Designing a nanobody against a DUF2577 domain-containing protein

Our starting design is a 112-residue nanobody that sits against strands and loops of its target, a DUF2577 domain-containing protein, using framework residues as well as its CDR loops. Every structure and every effect on binding described here comes from computation, not from measurement.

Target sequence: MIELLKEIALEAVDRGSLADFCTGTVVAAAPLSIQIENGPLLAERFLLLSRDVTEHEELGQIRTWTDTEGDRWSFYRMIRGKALQAGEKVLLAKAAGGQQYIVLDRVKGGGQ

Starting nanobody: EVQLVESGGGLVQAGGSLRLSCVASGINVEDYPLAWYRQPPGNERDWVATIAGDTLFYADSVKGRFTVSRDNAKNTLYLQMNSLEPEDTATYYCWDAIYDIWGQGTLVTVSS

Numbering is sequential along each chain, not by an antibody scheme. The target's Leu41 lies at the centre, surrounded by the binder's Ala35, Thr50, Trp95 and Ala97, with its backbone hydrogen-bonded to the binder's Tyr37. Nearby, the binder's Trp47 covers the target's Gln35 and Asn38 through Pro40. CDR1 and CDR2 meet at the target's Val27, while CDR3 reaches its helical Arg45.

Each round modifies the reference, the best design so far. We begin with the starting nanobody in that role.

Problem 1. In the binder's CDR3, we change Asp100 to Asn. What happens?

Solution. Predicted affinity is about the same, and the reference stays. Asp100 forms a salt bridge with the target's Arg45; neutral Asn still lies against that arginine and hydrogen-bonds to it. Elsewhere, the binder's Ala35 loses touch with the target's Leu41. A hydrogen bond seems an adequate replacement at this side-chain length.

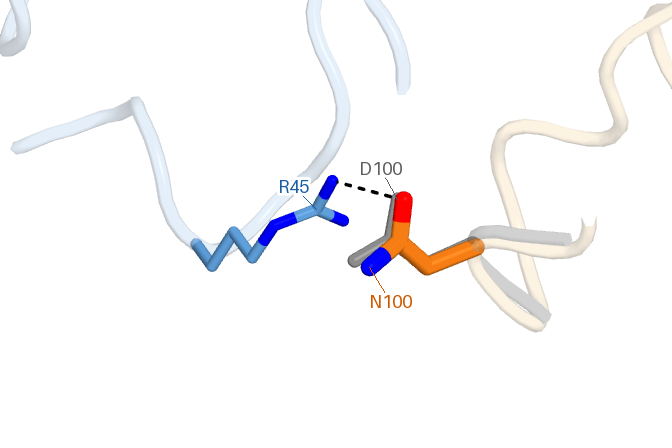
Asp100 to Asn beside the target's Arg45, with the old side chain gray, the new one orange and target residues blue. Dashes in these pictures mark polar contacts in a single prediction; the text follows the consensus of the predictions, so the two can differ.

Problem 2. What follows from changing Phe57 to Thr in CDR2 together with Ala97 to Met in CDR3?

Solution. The pair is predicted to impair binding severely and is dropped. In the reference, Phe57 covers the target's Thr25, Val27 and Gln35, while Ala97 fits against its Leu41 and Ala43. The variant cannot be placed reliably on the target. Lost aromatic surface or crowding by methionine could be responsible, but this round cannot separate them.

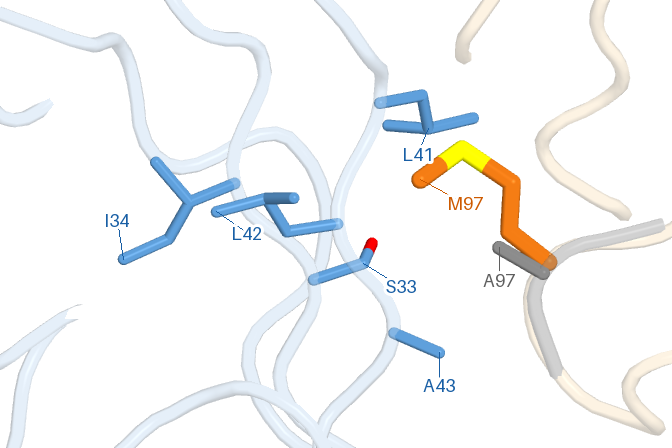
Ala97 to Met, overlaid on the reference pose, near the target's Ser33, Ile34, Leu41, Leu42 and Ala43.

Problem 3. What about Phe57 to Ser, on its own?

Solution. Predicted affinity decreases sharply, so Phe57 stays. No dependable bound arrangement emerges, but serine is presumably too small and polar to replace a ring spread across the target's Thr25, Val27 and Gln35. Losing the ring may therefore have been enough in the previous round too.

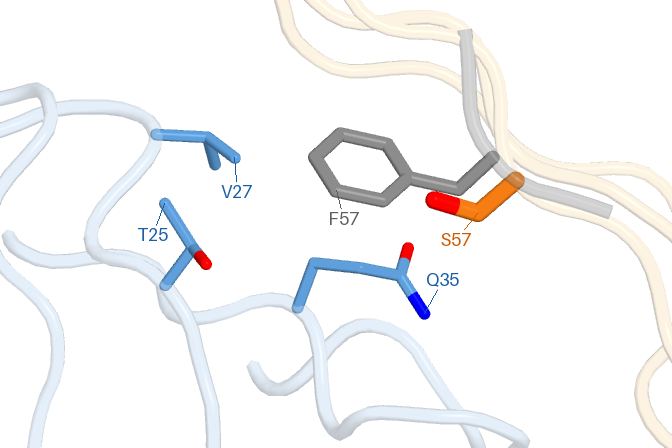
Phe57 to Ser, with the target's Thr25, Val27 and Gln35.

Problem 4. Still in CDR2, how does Thr50 to Val fare?

Solution. It is expected to hurt badly, and we discard it. Thr50 hydrogen-bonds to the target's Gln35 and touches both that residue and Leu41. Valine has nearly the same shape, with a methyl in place of the hydroxyl. The variant's placement is uncertain, but the comparison suggests that the hydrogen bond matters.

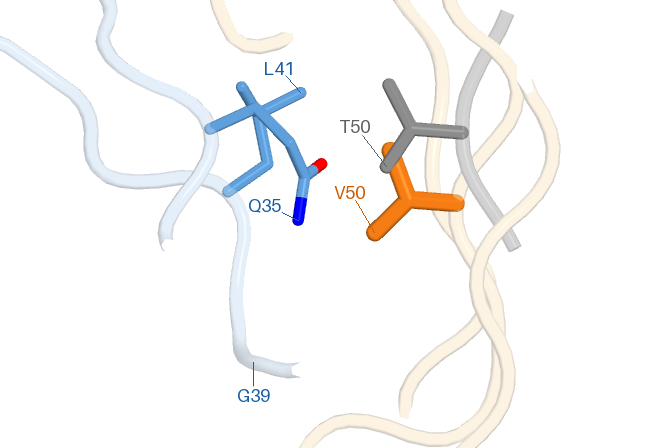
Thr50 to Val, with the target's Gln35, Gly39 and Leu41.

Problem 5. Turn to CDR1 and change Tyr32 to Ser. What would you expect?

Solution. The substitution is predicted to improve binding, and Ser32 enters the reference. Neither side chain makes a lasting contact with the target. Elsewhere, the binder's Asp100 loses its close fit against the target's Arg45 while keeping the salt bridge. These contacts do not explain the gain.

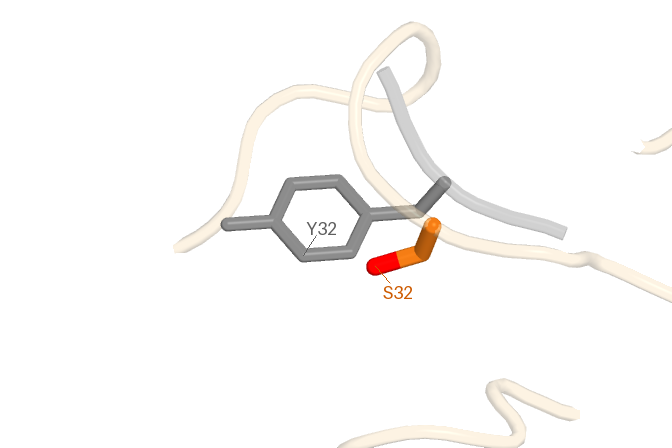
Tyr32 to Ser, with no target residue near enough to draw.

Problem 6. Back in CDR3, what does Asp100 to Glu do?

Solution. Predicted affinity increases, so Glu100 is carried forward with Ser32. Aspartate here offers only the salt bridge to the target's Arg45. Glutamate preserves it and also settles against the target's Ala43 and Arg45. Its extra methylene probably supplies the reach to pair charges and make close contact at once.

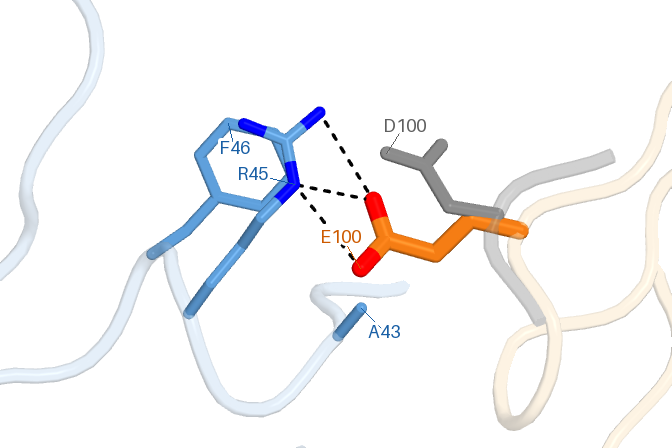
Asp100 to Glu, with the target's Ala43, Arg45 and Phe46.

Problem 7. Suppose we change Phe57 to Trp. Which way does the prediction go?

Solution. Predicted binding is essentially unchanged, and the reference keeps Phe57. Tryptophan covers the same target residues, Thr25, Val27 and Gln35. This patch of strand appears to accept either large aromatic side chain, with no evident reward for the extra bulk.

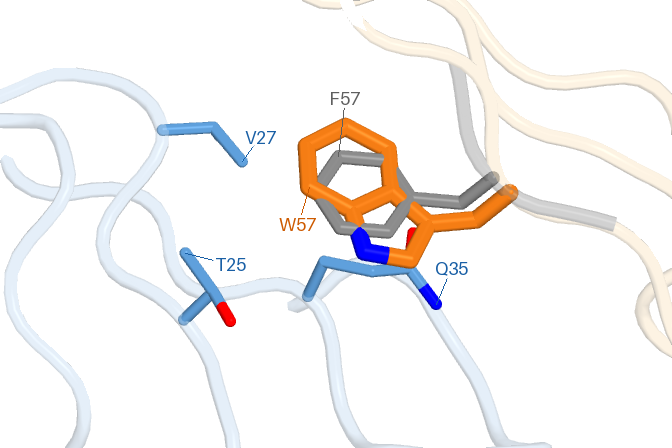
Phe57 to Trp, with the target's Thr25, Val27 and Gln35.

Problem 8. With Ser32 and Glu100 in place, what comes of Thr50 to Val?

Solution. Again it is predicted to impair binding greatly and is set aside. Thr50 still touches the target's Gln35 and Leu41, and valine's side chain cannot reproduce its hydrogen bond to Gln35. The variant has no trustworthy pose, and the changes elsewhere apparently cannot make up for the missing hydroxyl.

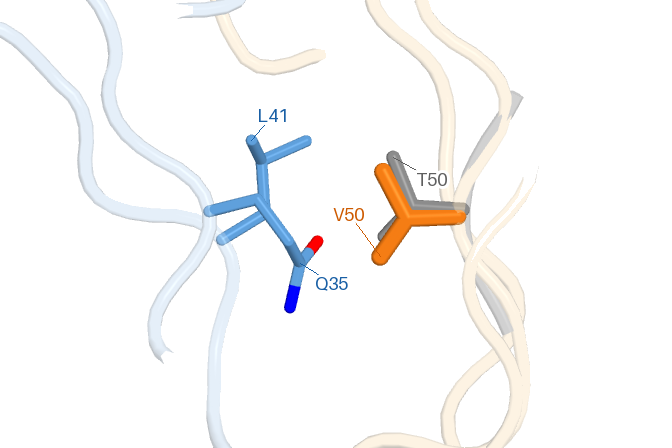
Thr50 to Val, overlaid on the reference pose, near the target's Gln35 and Leu41.

Problem 9. What is the effect of Thr55 to Ala, in CDR2?

Solution. A large decrease in predicted affinity follows, so Thr55 remains. Neither threonine nor alanine touches the target consistently, which leaves the result unexplained by contacts. Threonine might support the shape of the loop, but that is conjecture.

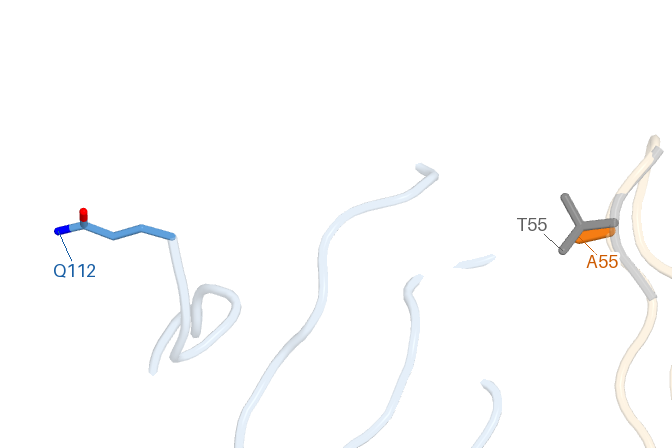
Thr55 to Ala, with the target's Gln112.

Problem 10. In CDR1, we change Pro33 to Val. How does the design respond?

Solution. Valine is expected to hurt considerably and is not kept. Pro33, which began against the target's Val27 and Ala28, now rests on Val27 and Leu41 in the reference. Where the variant sits is unclear. Since valine is also nonpolar and similar in size, proline's ring shape or its restraint of the backbone may be what counts.

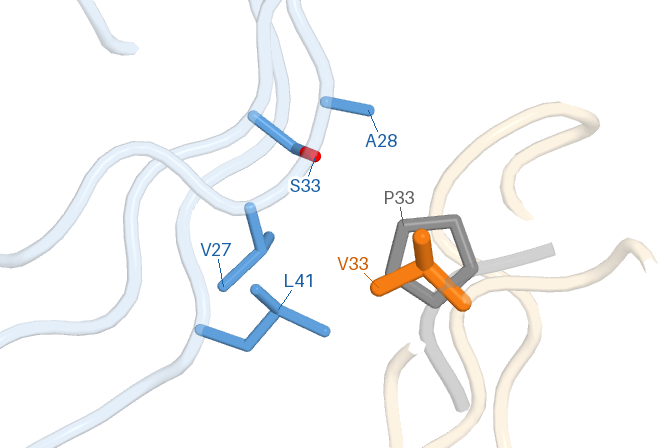
Pro33 to Val, with the target's Val27, Ala28, Ser33 and Leu41.

Problem 11. What if we combine Phe57 to Asp with Glu100 to Tyr?

Solution. Predicted affinity decreases steeply, leaving the reference as it is. The variant cannot be positioned with confidence, so we reason from the old contacts. Aspartate puts a charge where a ring covered the target's Thr25, Val27 and Gln35, and tyrosine removes the charge that paired with its Arg45. Either could contribute, and the effect of Tyr100 alone remains unknown.

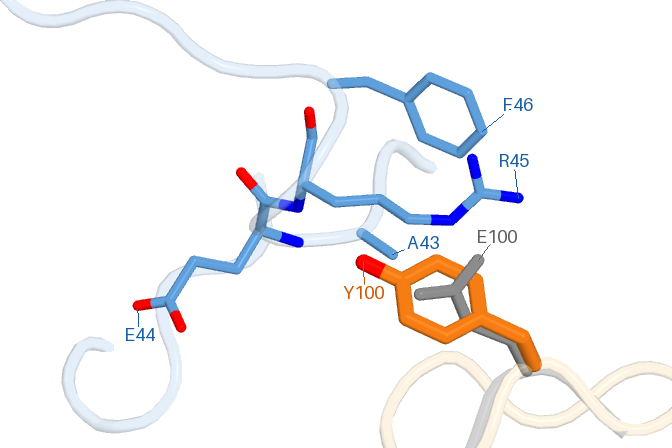
Glu100 to Tyr, overlaid on the reference pose, near the target's Ala43, Glu44, Arg45 and Phe46.

Problem 12. Within CDR2, what if we combine Thr50 to Ser with Leu56 to Thr?

Solution. Together they are expected to help, and both join the reference. Ser50 keeps the hydrogen bond to the target's Gln35 while giving up threonine's snug contact with Gln35 and Leu41. Position 56 has no persistent target contact before or after. Neither substitution can take the credit alone, but alongside the valine rounds, this suggests that position 50 needs its hydroxyl more than its methyl.

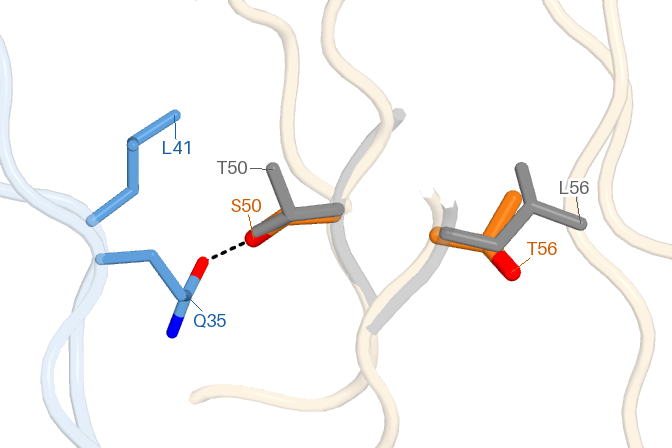
Thr50 to Ser and Leu56 to Thr, with the target's Gln35 and Leu41.

Problem 13. Now consider the binder's Ala35 to Leu, in CDR1. What is your guess?

Solution. This is predicted to impair binding heavily, and we retain alanine. Its methyl group meets the target's Leu41 in the middle of the interface. The leucine variant yields no reliable pose, plausibly because so enclosed a site has no room for a larger side chain, however hydrophobic.

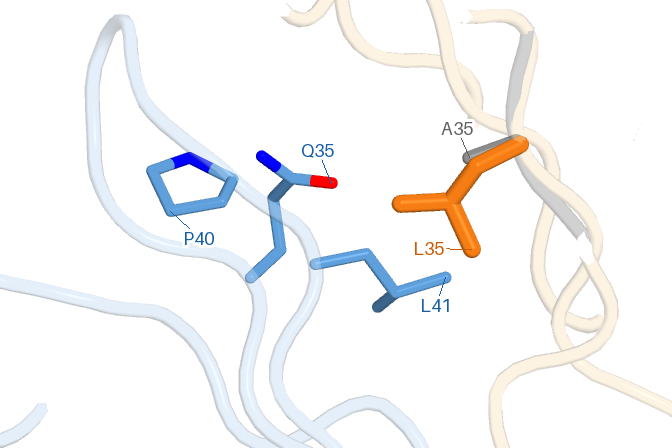
The binder's Ala35 to Leu, overlaid on the reference pose, near the target's Gln35, Pro40 and Leu41.

Problem 14. How does Tyr58 to Asp, in CDR2, turn out?

Solution. It makes little difference to predicted affinity, and Tyr58 stays. Tyrosine only grazes the target's Asn38, and aspartate makes no stable contact. Unlike its neighbour Phe57, this side chain seems to contribute little to the interface.

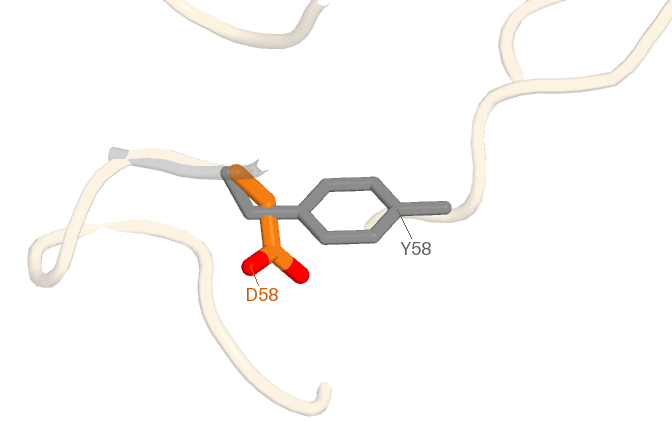
Tyr58 to Asp, with no target residue near enough to draw.

Problem 15. In the present reference, what happens with Glu100 to Asp?

Solution. Predicted affinity decreases greatly, so we keep glutamate. Aspartate still lies against the target's Arg45 and forms the salt bridge, but no longer reaches Ala43. Elsewhere, the binder's Phe57 loses the target's Thr25, and the binder's Asp60 loses its hydrogen bonding to the target's Asn38, although Ser50 gains contact with the target's Leu41. The shorter side chain may shift how the whole nanobody sits.

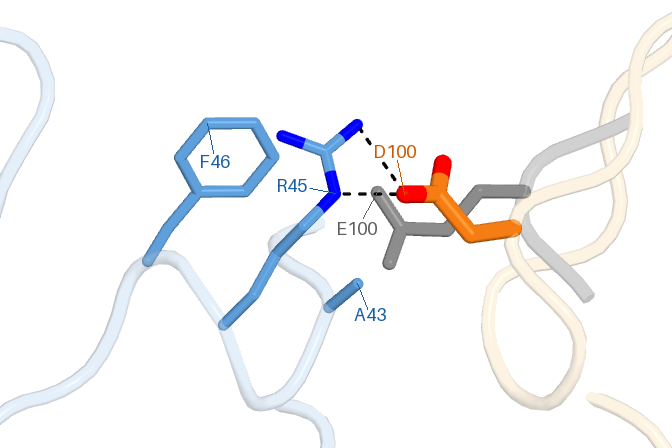
Glu100 to Asp, with the target's Ala43, Arg45 and Phe46.

Problem 16. What do you make of Phe57 to His?

Solution. Histidine is expected to hurt a great deal and is not adopted. It touches the target's Gln35 but gives up Thr25 and Val27. The binder's Ala35, Tyr37 and Trp47 also lose contact with the target's Leu41, Pro40 and Gln35, respectively, while the binder's Lys63 gains a hydrogen bond to the target's Asn38. Aromaticity alone seems insufficient: the ring probably needs to be large and hydrophobic too.

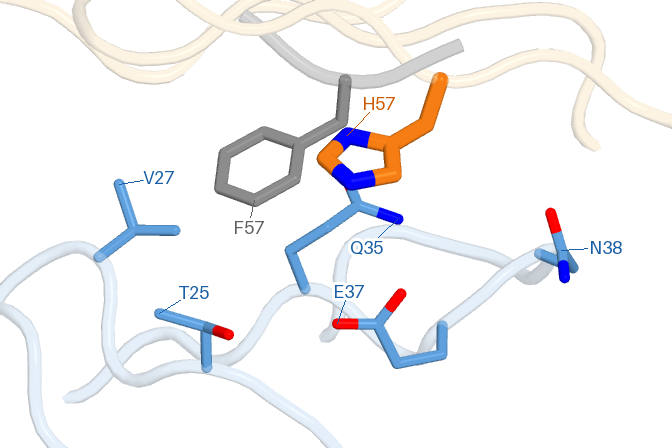
Phe57 to His, with the target's Thr25, Val27, Gln35, Glu37 and Asn38.

The best design overall carries Tyr32 to Ser, Thr50 to Ser, Leu56 to Thr and Asp100 to Glu. It is predicted to bind far better than the starting nanobody, with moderate confidence in the modelled interface.

Final nanobody: EVQLVESGGGLVQAGGSLRLSCVASGINVEDSPLAWYRQPPGNERDWVASIAGDTTFYADSVKGRFTVSRDNAKNTLYLQMNSLEPEDTATYYCWDAIYEIWGQGTLVTVSS

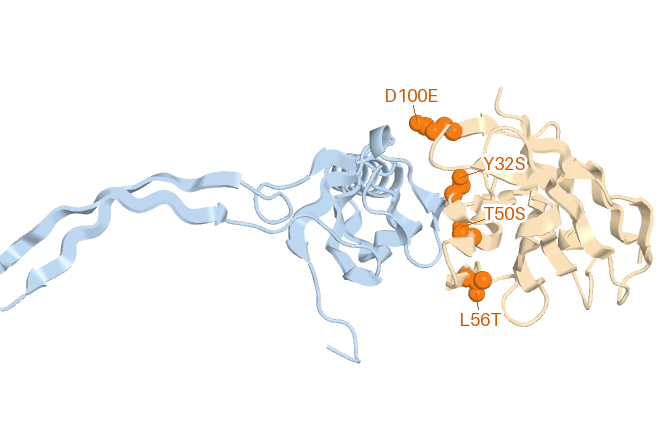
The final complex, with the target pale blue, the binder pale orange and the side chains that differ from the start as orange spheres.

So what does this target want from a binder? Around its Leu41 and Val27, the predictions favor a close nonpolar fit, with proline at binder position 33, a small alanine at 35, and phenylalanine or tryptophan at 57. They favor a small hydroxyl-bearing residue at 50 to meet the target's Gln35, and glutamate at 100 to reach both its Ala43 and Arg45. The binder's Tyr37, Trp47, Ala52, Asp60, Trp95, Ala97 and Ile98 also carry the modelled interface, though none is tested on its own.

Away from direct contact, the predictions favor Ser32 and Thr55 for unclear reasons, and support Thr56 only in company with Ser50. They argue against a small or polar side chain at 57, valine at 33 or 50, added bulk at 35, and shortening the acid at 100.